One phenylalanine stands out on this target: a broad aromatic ring on a strand, with helices full of charged side chains close by. What should a binder place against it, and what should it place around it?

The target is an addiction module toxin of the RelE/StbE family, from Cyanophyceae. Its sequence is: MSYQIEFSRRAEKNLKRLSRQDQKRISDKIDTLAQEPRPSGVEKLQGRGEDAYRIRVGMYRVLYEIRDRELVILGVAEKVHWLVK

The binder is a nanobody, a single antibody domain that makes its contacts here mostly through three loops. The starting design is: QVQLQESGGGLVQAGGSLRLSCAASGNISGILSMGWYRQAPGKEREFVASISRVVGEDYADSVKGRFTISRDNAKNTVYLQMNSLKPEDTAVYYCAVSRFARLTSPSQADYWGQGTQVTVSS

Structure prediction before any mutation:
């Protein structure tokens, strides 16, 4: 089974601010989620009742949600932006 | 599903230029990336260039500085401007589109065009 990857406007803006090398590395990891949406080491986010997750890619974290047959990338940020939560 | 229409191939002298076009139509809402591959007789299909909605452009080392990929989002059309052509660029050029954010492997392509012949004479 394969999910359709979608990007929120916020996620697209987050990626465009990164170096080209980081954009490519993060996008390659995101593309793997289409076939393995809950990879080993994924972090399920609590307290929202949503099917939401966070994965690590180097110093970055990728926030996404699984909706039916879609996987929606909600944001990409450095680790420090997620430590407060 | 998705239909791909390639154009712009032909015969050109070494050092010349060609511009390939590929128009996508049909159910294209899930397509994140578009690109070009090529296959010479007796060789495997190889990556040439791709352009992604989220990560921009990628090029094979053999074409960097000579080829430029671009996209017209309003027309859902990708272009490959090929300059300084060499006989080793001779191949059938295939347009490809993908649901993935990066298109650099043939296995990531969801739809392929029929191909357009580019022949570079010395």
């Amino acid at each position: 089974m394969s999910y359709q990857i979608e990007f929120s406007r916020r996620a697209e803006k987050n990626l465009k601010r990164l170096s080209r090398q980081d954009q490519k590395r993060i996008s390659d990891k995101i593309d793997t989620l289409a076939q393995e949406p809950r990879p080993s080491g994924v972090e399920k986010l609590q307290g929202r009742g949503e099917d939401a997750y966070r994965i690590r890619v180097g110093m970055y974290r990728v926030l996404y949600e699984i909706r039916d047959r879609e996987l929606v990338i909600l944001g990409v940020a450095e680790k420090v932006h997620w430590l407060v939560k | 599903q998705v239909q791909l229409q390639e154009s712009g191939g032909g015969l050109v002298q070494a050092g010349g230029s060609l511009r390939l076009s590929c128009a996508a139509s049909g159910n294209i809402s899930g397509i994140l990336s578009m690109g070009w591959y090529r296959q010479a007789p007796g060789k495997e299909r190889e990556f040439v260039a791709s352009i992604s909605r989220v990560v921009g452009e990628d090029y094979a080392d053999s074409v960097k500085g000579r080829f430029t990929i671009s996209r017209d989002n309003a027309k859902n059309t990708v272009y490959l401007q090929m300059n300084s052509l060499k006989p080793e660029d001779t191949a059938v050029y295939y347009c490809a589109v993908s649901r993935f954010a990066r298109l650099t492997s043939p296995s990531q392509a969801d739809y392929w065009g029929q191909g357009t012949q580019v022949t570079v004479s010395s």

Residues are numbered sequentially along each chain. The phenylalanine is the target's F7, with I5 near it on the strands. The helices supply E12, L15, R20, Q23, K24, S27, D28 and D31. In the starting model, the binder's L32 (first loop), V54 (second) and A101 (third) all touch F7, while R53, D58 and R102 form salt bridges with E12, K24 and D28. Structures and verdicts alike are computed: each replacement is judged by how a structure prediction model rates the interface, and nothing has been measured.

Q: We begin in the third loop. How would R102→E change the binder's engagement with the target?

A: It is predicted to weaken engagement greatly, so R102 stays. The arginine packs along K24, S27 and D28, forms a salt bridge with D28, and holds D31 through its backbone. The model finds no dependable placement for E102. A likely reason is charge: glutamate would repel D28 where arginine attracts it.

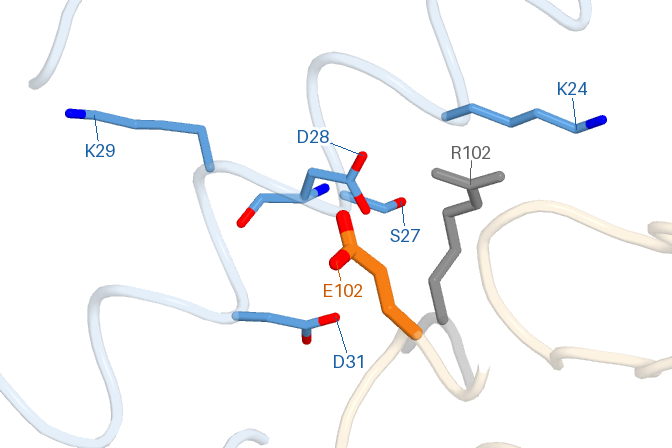
R102→E, laid onto the earlier design's pose, with the old side chain in gray, the new one in orange and target residues K24, S27, D28, K29 and D31 in blue. Throughout, dashed lines are the polar contacts of just the one model drawn; the text follows the consensus of the predictions, so the two can differ.

Q: Now the second loop. Does V55→A render the binder less effective at binding the target?

A: No, more effective, by prediction, and A55 is carried forward. Valine touches the target's Q23; alanine rests on K24 instead. Nearby, V54 gains L15 and the backbone of E57 gains a hydrogen bond to K24, though R99 loses one to S2. Perhaps the smaller side chain lets this loop settle more comfortably.

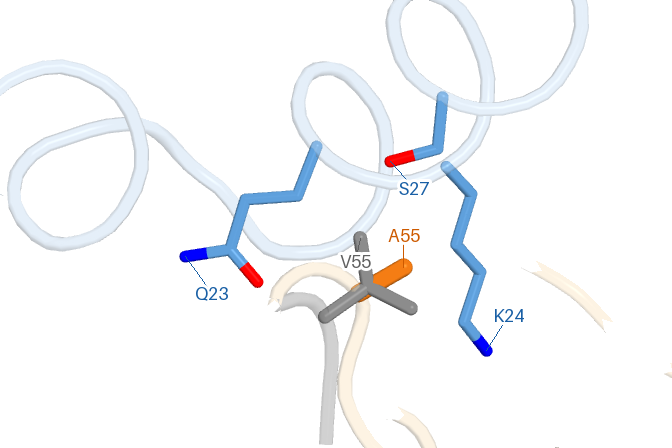
V55→A beside target residues Q23, K24 and S27.

Q: In the first loop, does the binder bind the target better with L32→A?

A: No, far worse, the model predicts, and the best design so far keeps L32. Leucine covers I5 and F7; alanine has no lasting contact with the target. R102 picks up S27, which evidently does not compensate. The probable cost is the lost greasy surface against two greasy residues.

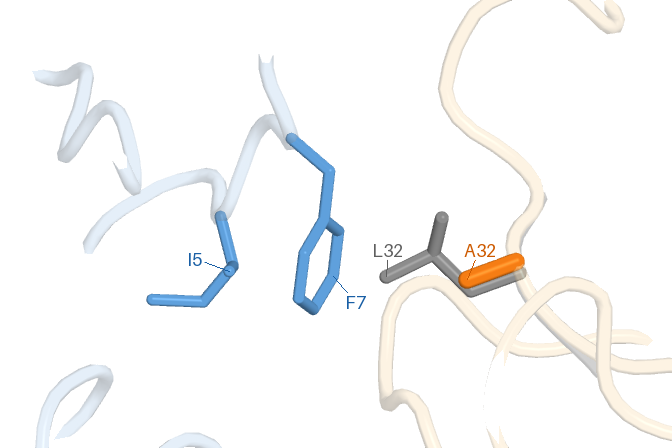
L32→A beside target residues I5 and F7.

Q: Back to the third loop. How would R102→N change the binder's engagement with the target?

A: It weakens engagement greatly, again by prediction, and R102 remains. Asparagine is well supplied with hydrogen bonds, reaching K24, S27, D28 and D31, and the backbone bond to D31 survives. But the salt bridge to D28 is gone, as are A55's and E57's contacts with K24 and A101's with F7. Asparagine carries no charge, so it probably cannot replace arginine's pull on D28.

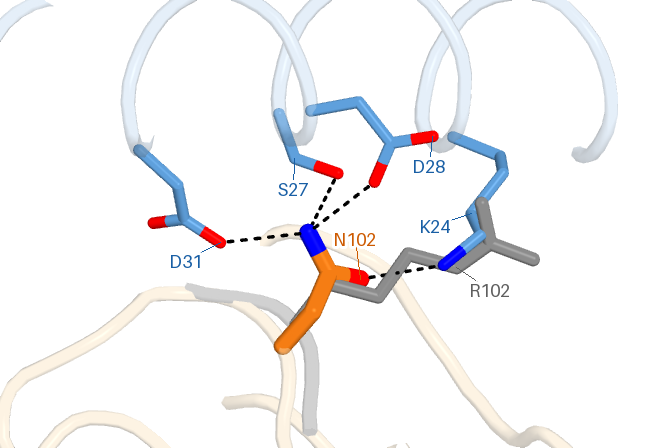
R102→N beside target residues K24, S27, D28 and D31.

Q: Next door, does A101→G render the binder less effective at binding the target?

A: Yes, much less effective, according to the prediction, and A101 stays. Alanine touches F7 while its backbone bonds to D31. With glycine, the model offers no trustworthy arrangement to inspect. Glycine has no side chain to set against F7, which may be part of the loss.

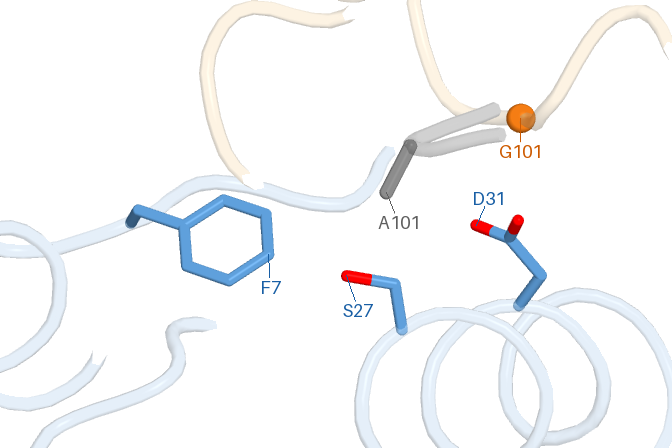
A101→G, laid onto the earlier design's pose, beside target residues F7, S27 and D31.

Q: This round changes three second-loop residues at once. Does the binder bind the target better with V54→P/E57→Q/D58→S?

A: No, far worse, as modelled, and none of the three is kept. Before, V54 packs against F7 and L15, the backbone of E57 bonds to K24, and D58 forms a salt bridge with K24. Afterwards none of the three has a reliable position. Serine cannot supply D58's charge, which may contribute, but this round cannot divide the blame.

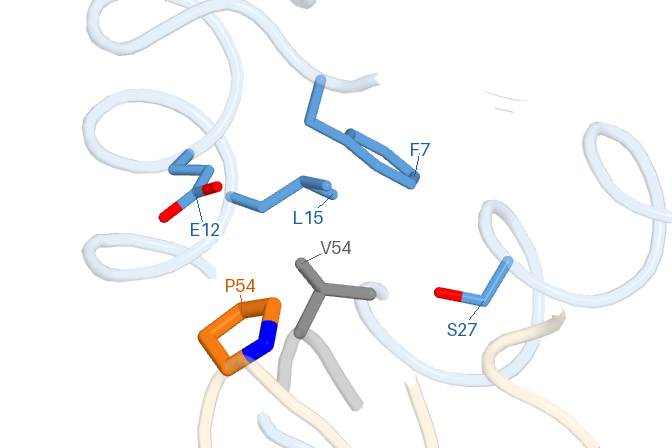
V54→P, from the triple replacement, laid onto the earlier design's pose beside target residues F7, E12, L15 and S27.

Q: So let us take D58 alone. How would D58→Y change the binder's engagement with the target?

A: It is expected to weaken engagement greatly, and D58 stays. Tyrosine still lies against K24, but the salt bridge disappears. R99 gains Q4 and F100 gains A34, while A101 leaves F7 and R102 leaves K24. The likely lesson is that a neutral ring does not replace a negative charge facing this lysine.

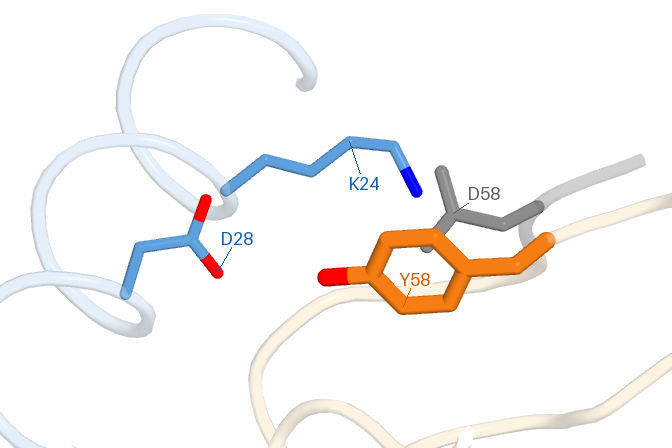
D58→Y beside target residues K24 and D28.

Q: What if the charge at 102 is kept? Does R102→K render the binder less effective at binding the target?

A: Yes, far less effective, the model predicts, and arginine holds its place. Lysine keeps both the salt bridge to D28 and the backbone bond to D31. It touches S27, but no longer packs along K24 and D28, and A101 shifts from F7 to S27. Positive charge alone seems insufficient, though these contacts do not fully explain so large a drop.

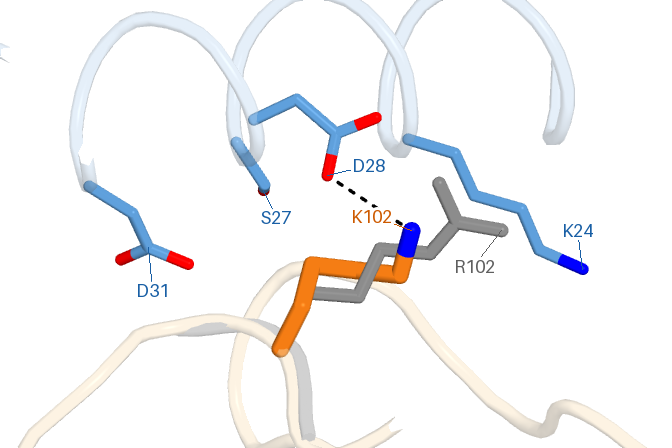
R102→K beside target residues K24, S27, D28 and D31.

Q: Return to position 55, now alanine. Does the binder bind the target better with A55→Q?

A: No, far worse, in the model's estimate, and A55 stays. Alanine rests on K24; glutamine gets no position the model can vouch for. Its greater bulk is a plausible culprit.

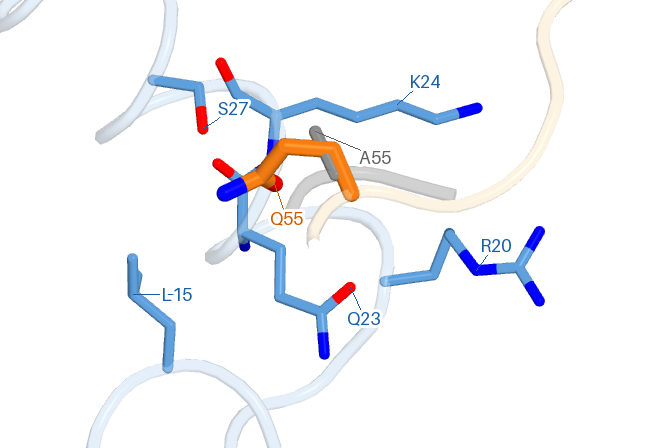
A55→Q, laid onto the earlier design's pose, beside target residues L15, R20, Q23, K24 and S27.

Q: Two residues along, how would E57→A change the binder's engagement with the target?

A: It leaves predicted engagement about unchanged, so the best design so far still carries E57. The bond to K24 comes from the backbone and survives the replacement, while A55 gains Q23 and R102 gains S27. The glutamate side chain itself appears to do little here.

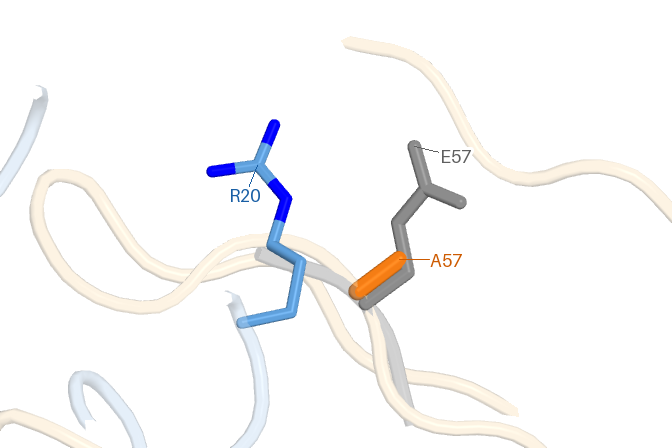
E57→A beside target residue R20.

Q: Over to the third loop again. Does F100→L render the binder less effective at binding the target?

A: No, more effective, by prediction, and L100 is carried forward. Phenylalanine and leucine both pack against D31, and the one recorded gain is R102 touching S27. That is a thin explanation, so the cause stays open.

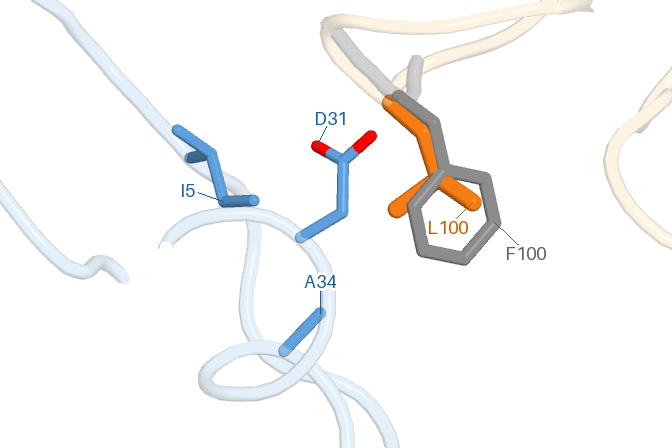
F100→L beside target residues I5, D31 and A34.

Q: Three replacements together now. Does the binder bind the target better with D58→A/L100→K/R102→S?

A: No, far worse, as predicted, and all three are dropped. Before the change, D58 pairs with K24, L100 packs on D31, and R102 pairs with D28 while its side chain also bonds to K24's backbone. Afterwards none of the three can be placed reliably. Both lost salt bridges may matter, but the round cannot separate them from L100→K.

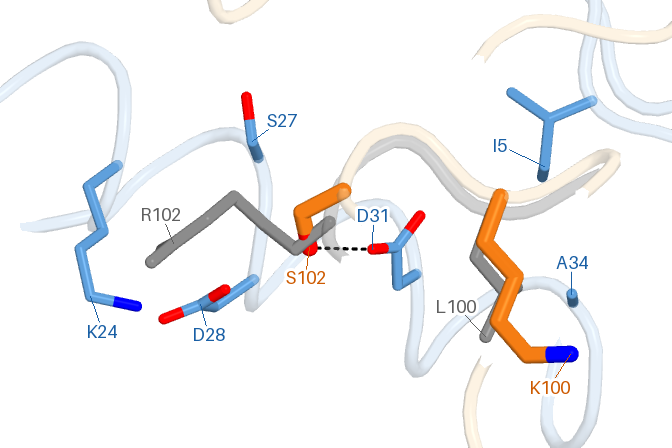
R102→S and L100→K, from the triple replacement, beside target residues I5, K24, S27, D28, D31 and A34.

Q: Leucine and isoleucine have the same atoms, arranged differently. How would L100→I change the binder's engagement with the target?

A: It is predicted to weaken engagement greatly, and L100 remains. Isoleucine still packs on D31; the only noted loss is R102's touch on S27. Side-chain shape may matter here, but the contacts do not account for the size of the drop.

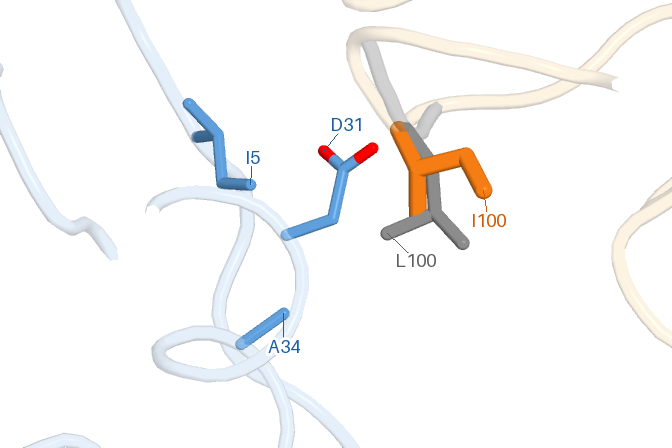
L100→I beside target residues I5, D31 and A34.

Q: Does V54→I/A101→I/D110→A render the binder less effective at binding the target?

A: No, more effective, the model predicts, and all three are carried forward. I54 keeps V54's contacts with F7 and L15. I101 keeps the backbone bond to D31 and now packs on F7, S27, I30 and D31. Position 110 touches nothing before or after, and L32 gives up F7 but keeps I5. The larger greasy side chain at 101 probably helps, though the three are not tested apart.

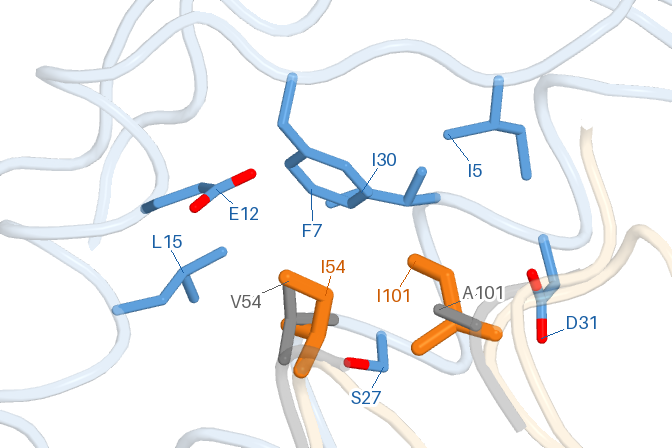
A101→I and V54→I, from the triple replacement, beside target residues I5, F7, E12, L15, S27, I30 and D31.

Q: Does the binder bind the target better with A55→P/G56→D/L100→T?

A: No, worse, by prediction, and the best design so far is unchanged. P55 touches Q23 and K24, D56 only grazes R20 as glycine did, and T100 still meets D31. I101 gains I5, the backbone of E57 swaps K24 for R20, and R102 loses its bond to K24's backbone. No single contact explains the result, and the three replacements cannot be separated.

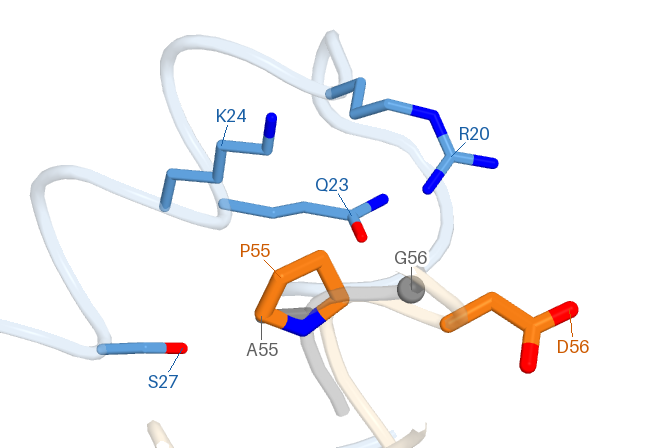
A55→P and G56→D, from the triple replacement, beside target residues R20, Q23, K24 and S27.

Q: Suppose the aromatic ring returns. How would L100→F change the binder's engagement with the target?

A: It leaves predicted engagement about unchanged, and L100 stays. Phenylalanine packs on D31 and adds Q35, and I101 gains I5. Meanwhile, R102 loses its bond to K24's backbone and sits near that lysine's like charge. These gains and losses may roughly cancel.

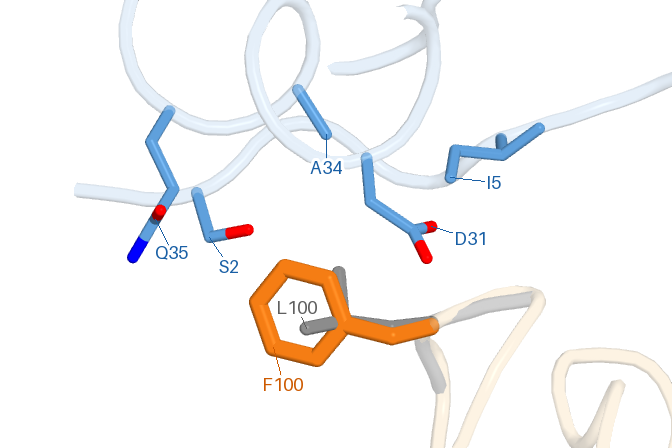
L100→F beside target residues S2, I5, D31, A34 and Q35.

Q: Does L32→Y/R53→Y/R102→G render the binder less effective at binding the target?

A: Yes, less effective, the model predicts, and none is adopted. Y32 actually gains: it packs on I5 and F7, and its side chain bonds to I5's backbone. But Y53 gives up the salt bridge with E12 for a faint touch on K16, and G102 keeps only the backbone bond to D31. Losing two charge pairs probably outweighs the tyrosine's gains, though the shares are unknown.

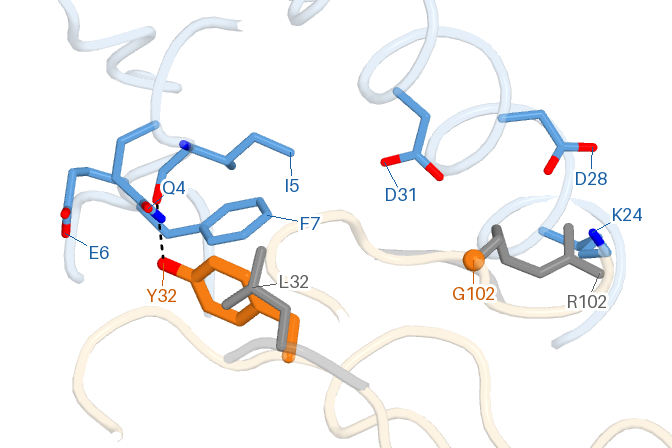
R102→G and L32→Y, from the triple replacement, beside target residues Q4, I5, E6, F7, K24, D28 and D31.

Q: Does the binder bind the target better with L100→H?

A: No, far worse, as modelled, and L100 remains. Histidine still packs on D31, and R102 shifts much as it does with phenylalanine, so that shift cannot be the whole story. Histidine's greater polarity may count against it, but the contacts leave this unsettled.

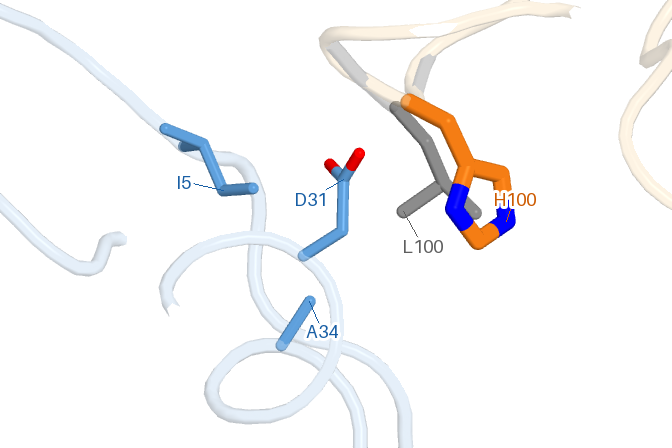
L100→H beside target residues I5, D31 and A34.

Q: One more trio. How would L32→G/G56→E/D58→T change the binder's engagement with the target?

A: It is predicted to weaken engagement greatly, and all three are set aside. L32 packs on I5, G56 barely reaches R20, and D58 pairs with K24; the replacements have no reliable positions. Glycine and threonine cannot supply the lost greasy contact and charge, a probable but undivided cause.

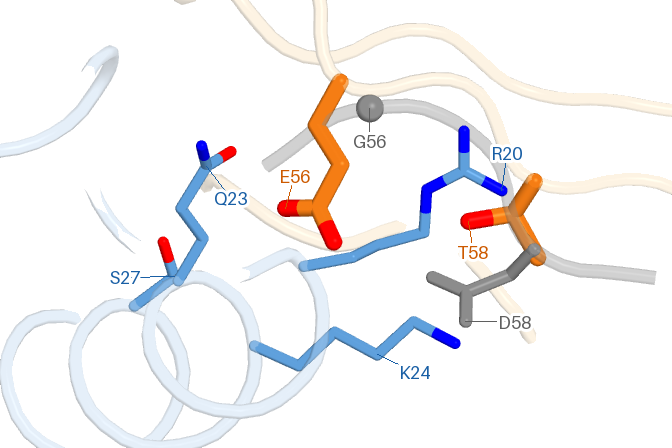
G56→E and D58→T, from the triple replacement, beside target residues R20, Q23, K24 and S27.

The overall best is therefore the design from the V54→I/A101→I/D110→A round, which also carries V55→A and F100→L. It is predicted to be far better than the start. Its sequence is: QVQLQESGGGLVQAGGSLRLSCAASGNISGILSMGWYRQAPGKEREFVASISRIAGEDYADSVKGRFTISRDNAKNTVYLQMNSLKPEDTAVYYCAVSRLIRLTSPSQAAYWGQGTQVTVSS

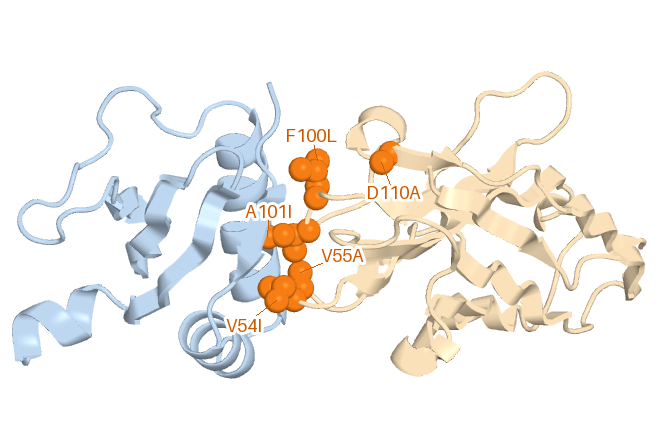
The whole final complex, with the target in pale blue, the binder in pale orange and the side chains that differ from the start as orange spheres.

So what does this target want from a binder? Around F7 and I5, the predictions favor greasy side chains: leucine at 32, isoleucine at 54 and something larger than glycine at 101. Isoleucine at 101 makes the broadest contact, but it arrived with two other replacements, so its own share is unproven.

Around the helices, the predictions favor matched charges. Position 102 wants arginine specifically: glutamate, asparagine and even lysine each fare far worse alone. Position 58 wants aspartate facing K24; tyrosine alone is much worse, and every trio that removes the aspartate fails too. Arginine at 53 pairs with E12 and is worth keeping, though it was changed only in company.

Position 55 favors a small side chain: alanine beats valine, and glutamine does badly. Position 100 accepts leucine or phenylalanine but not isoleucine or histidine, for reasons the contacts do not show. At 57 the backbone makes the bond, so the side chain looks free to vary. What should be avoided, then, is bulk at 55, lost or reversed charge at 58 and 102, and trimming the greasy side chains that cover the strands.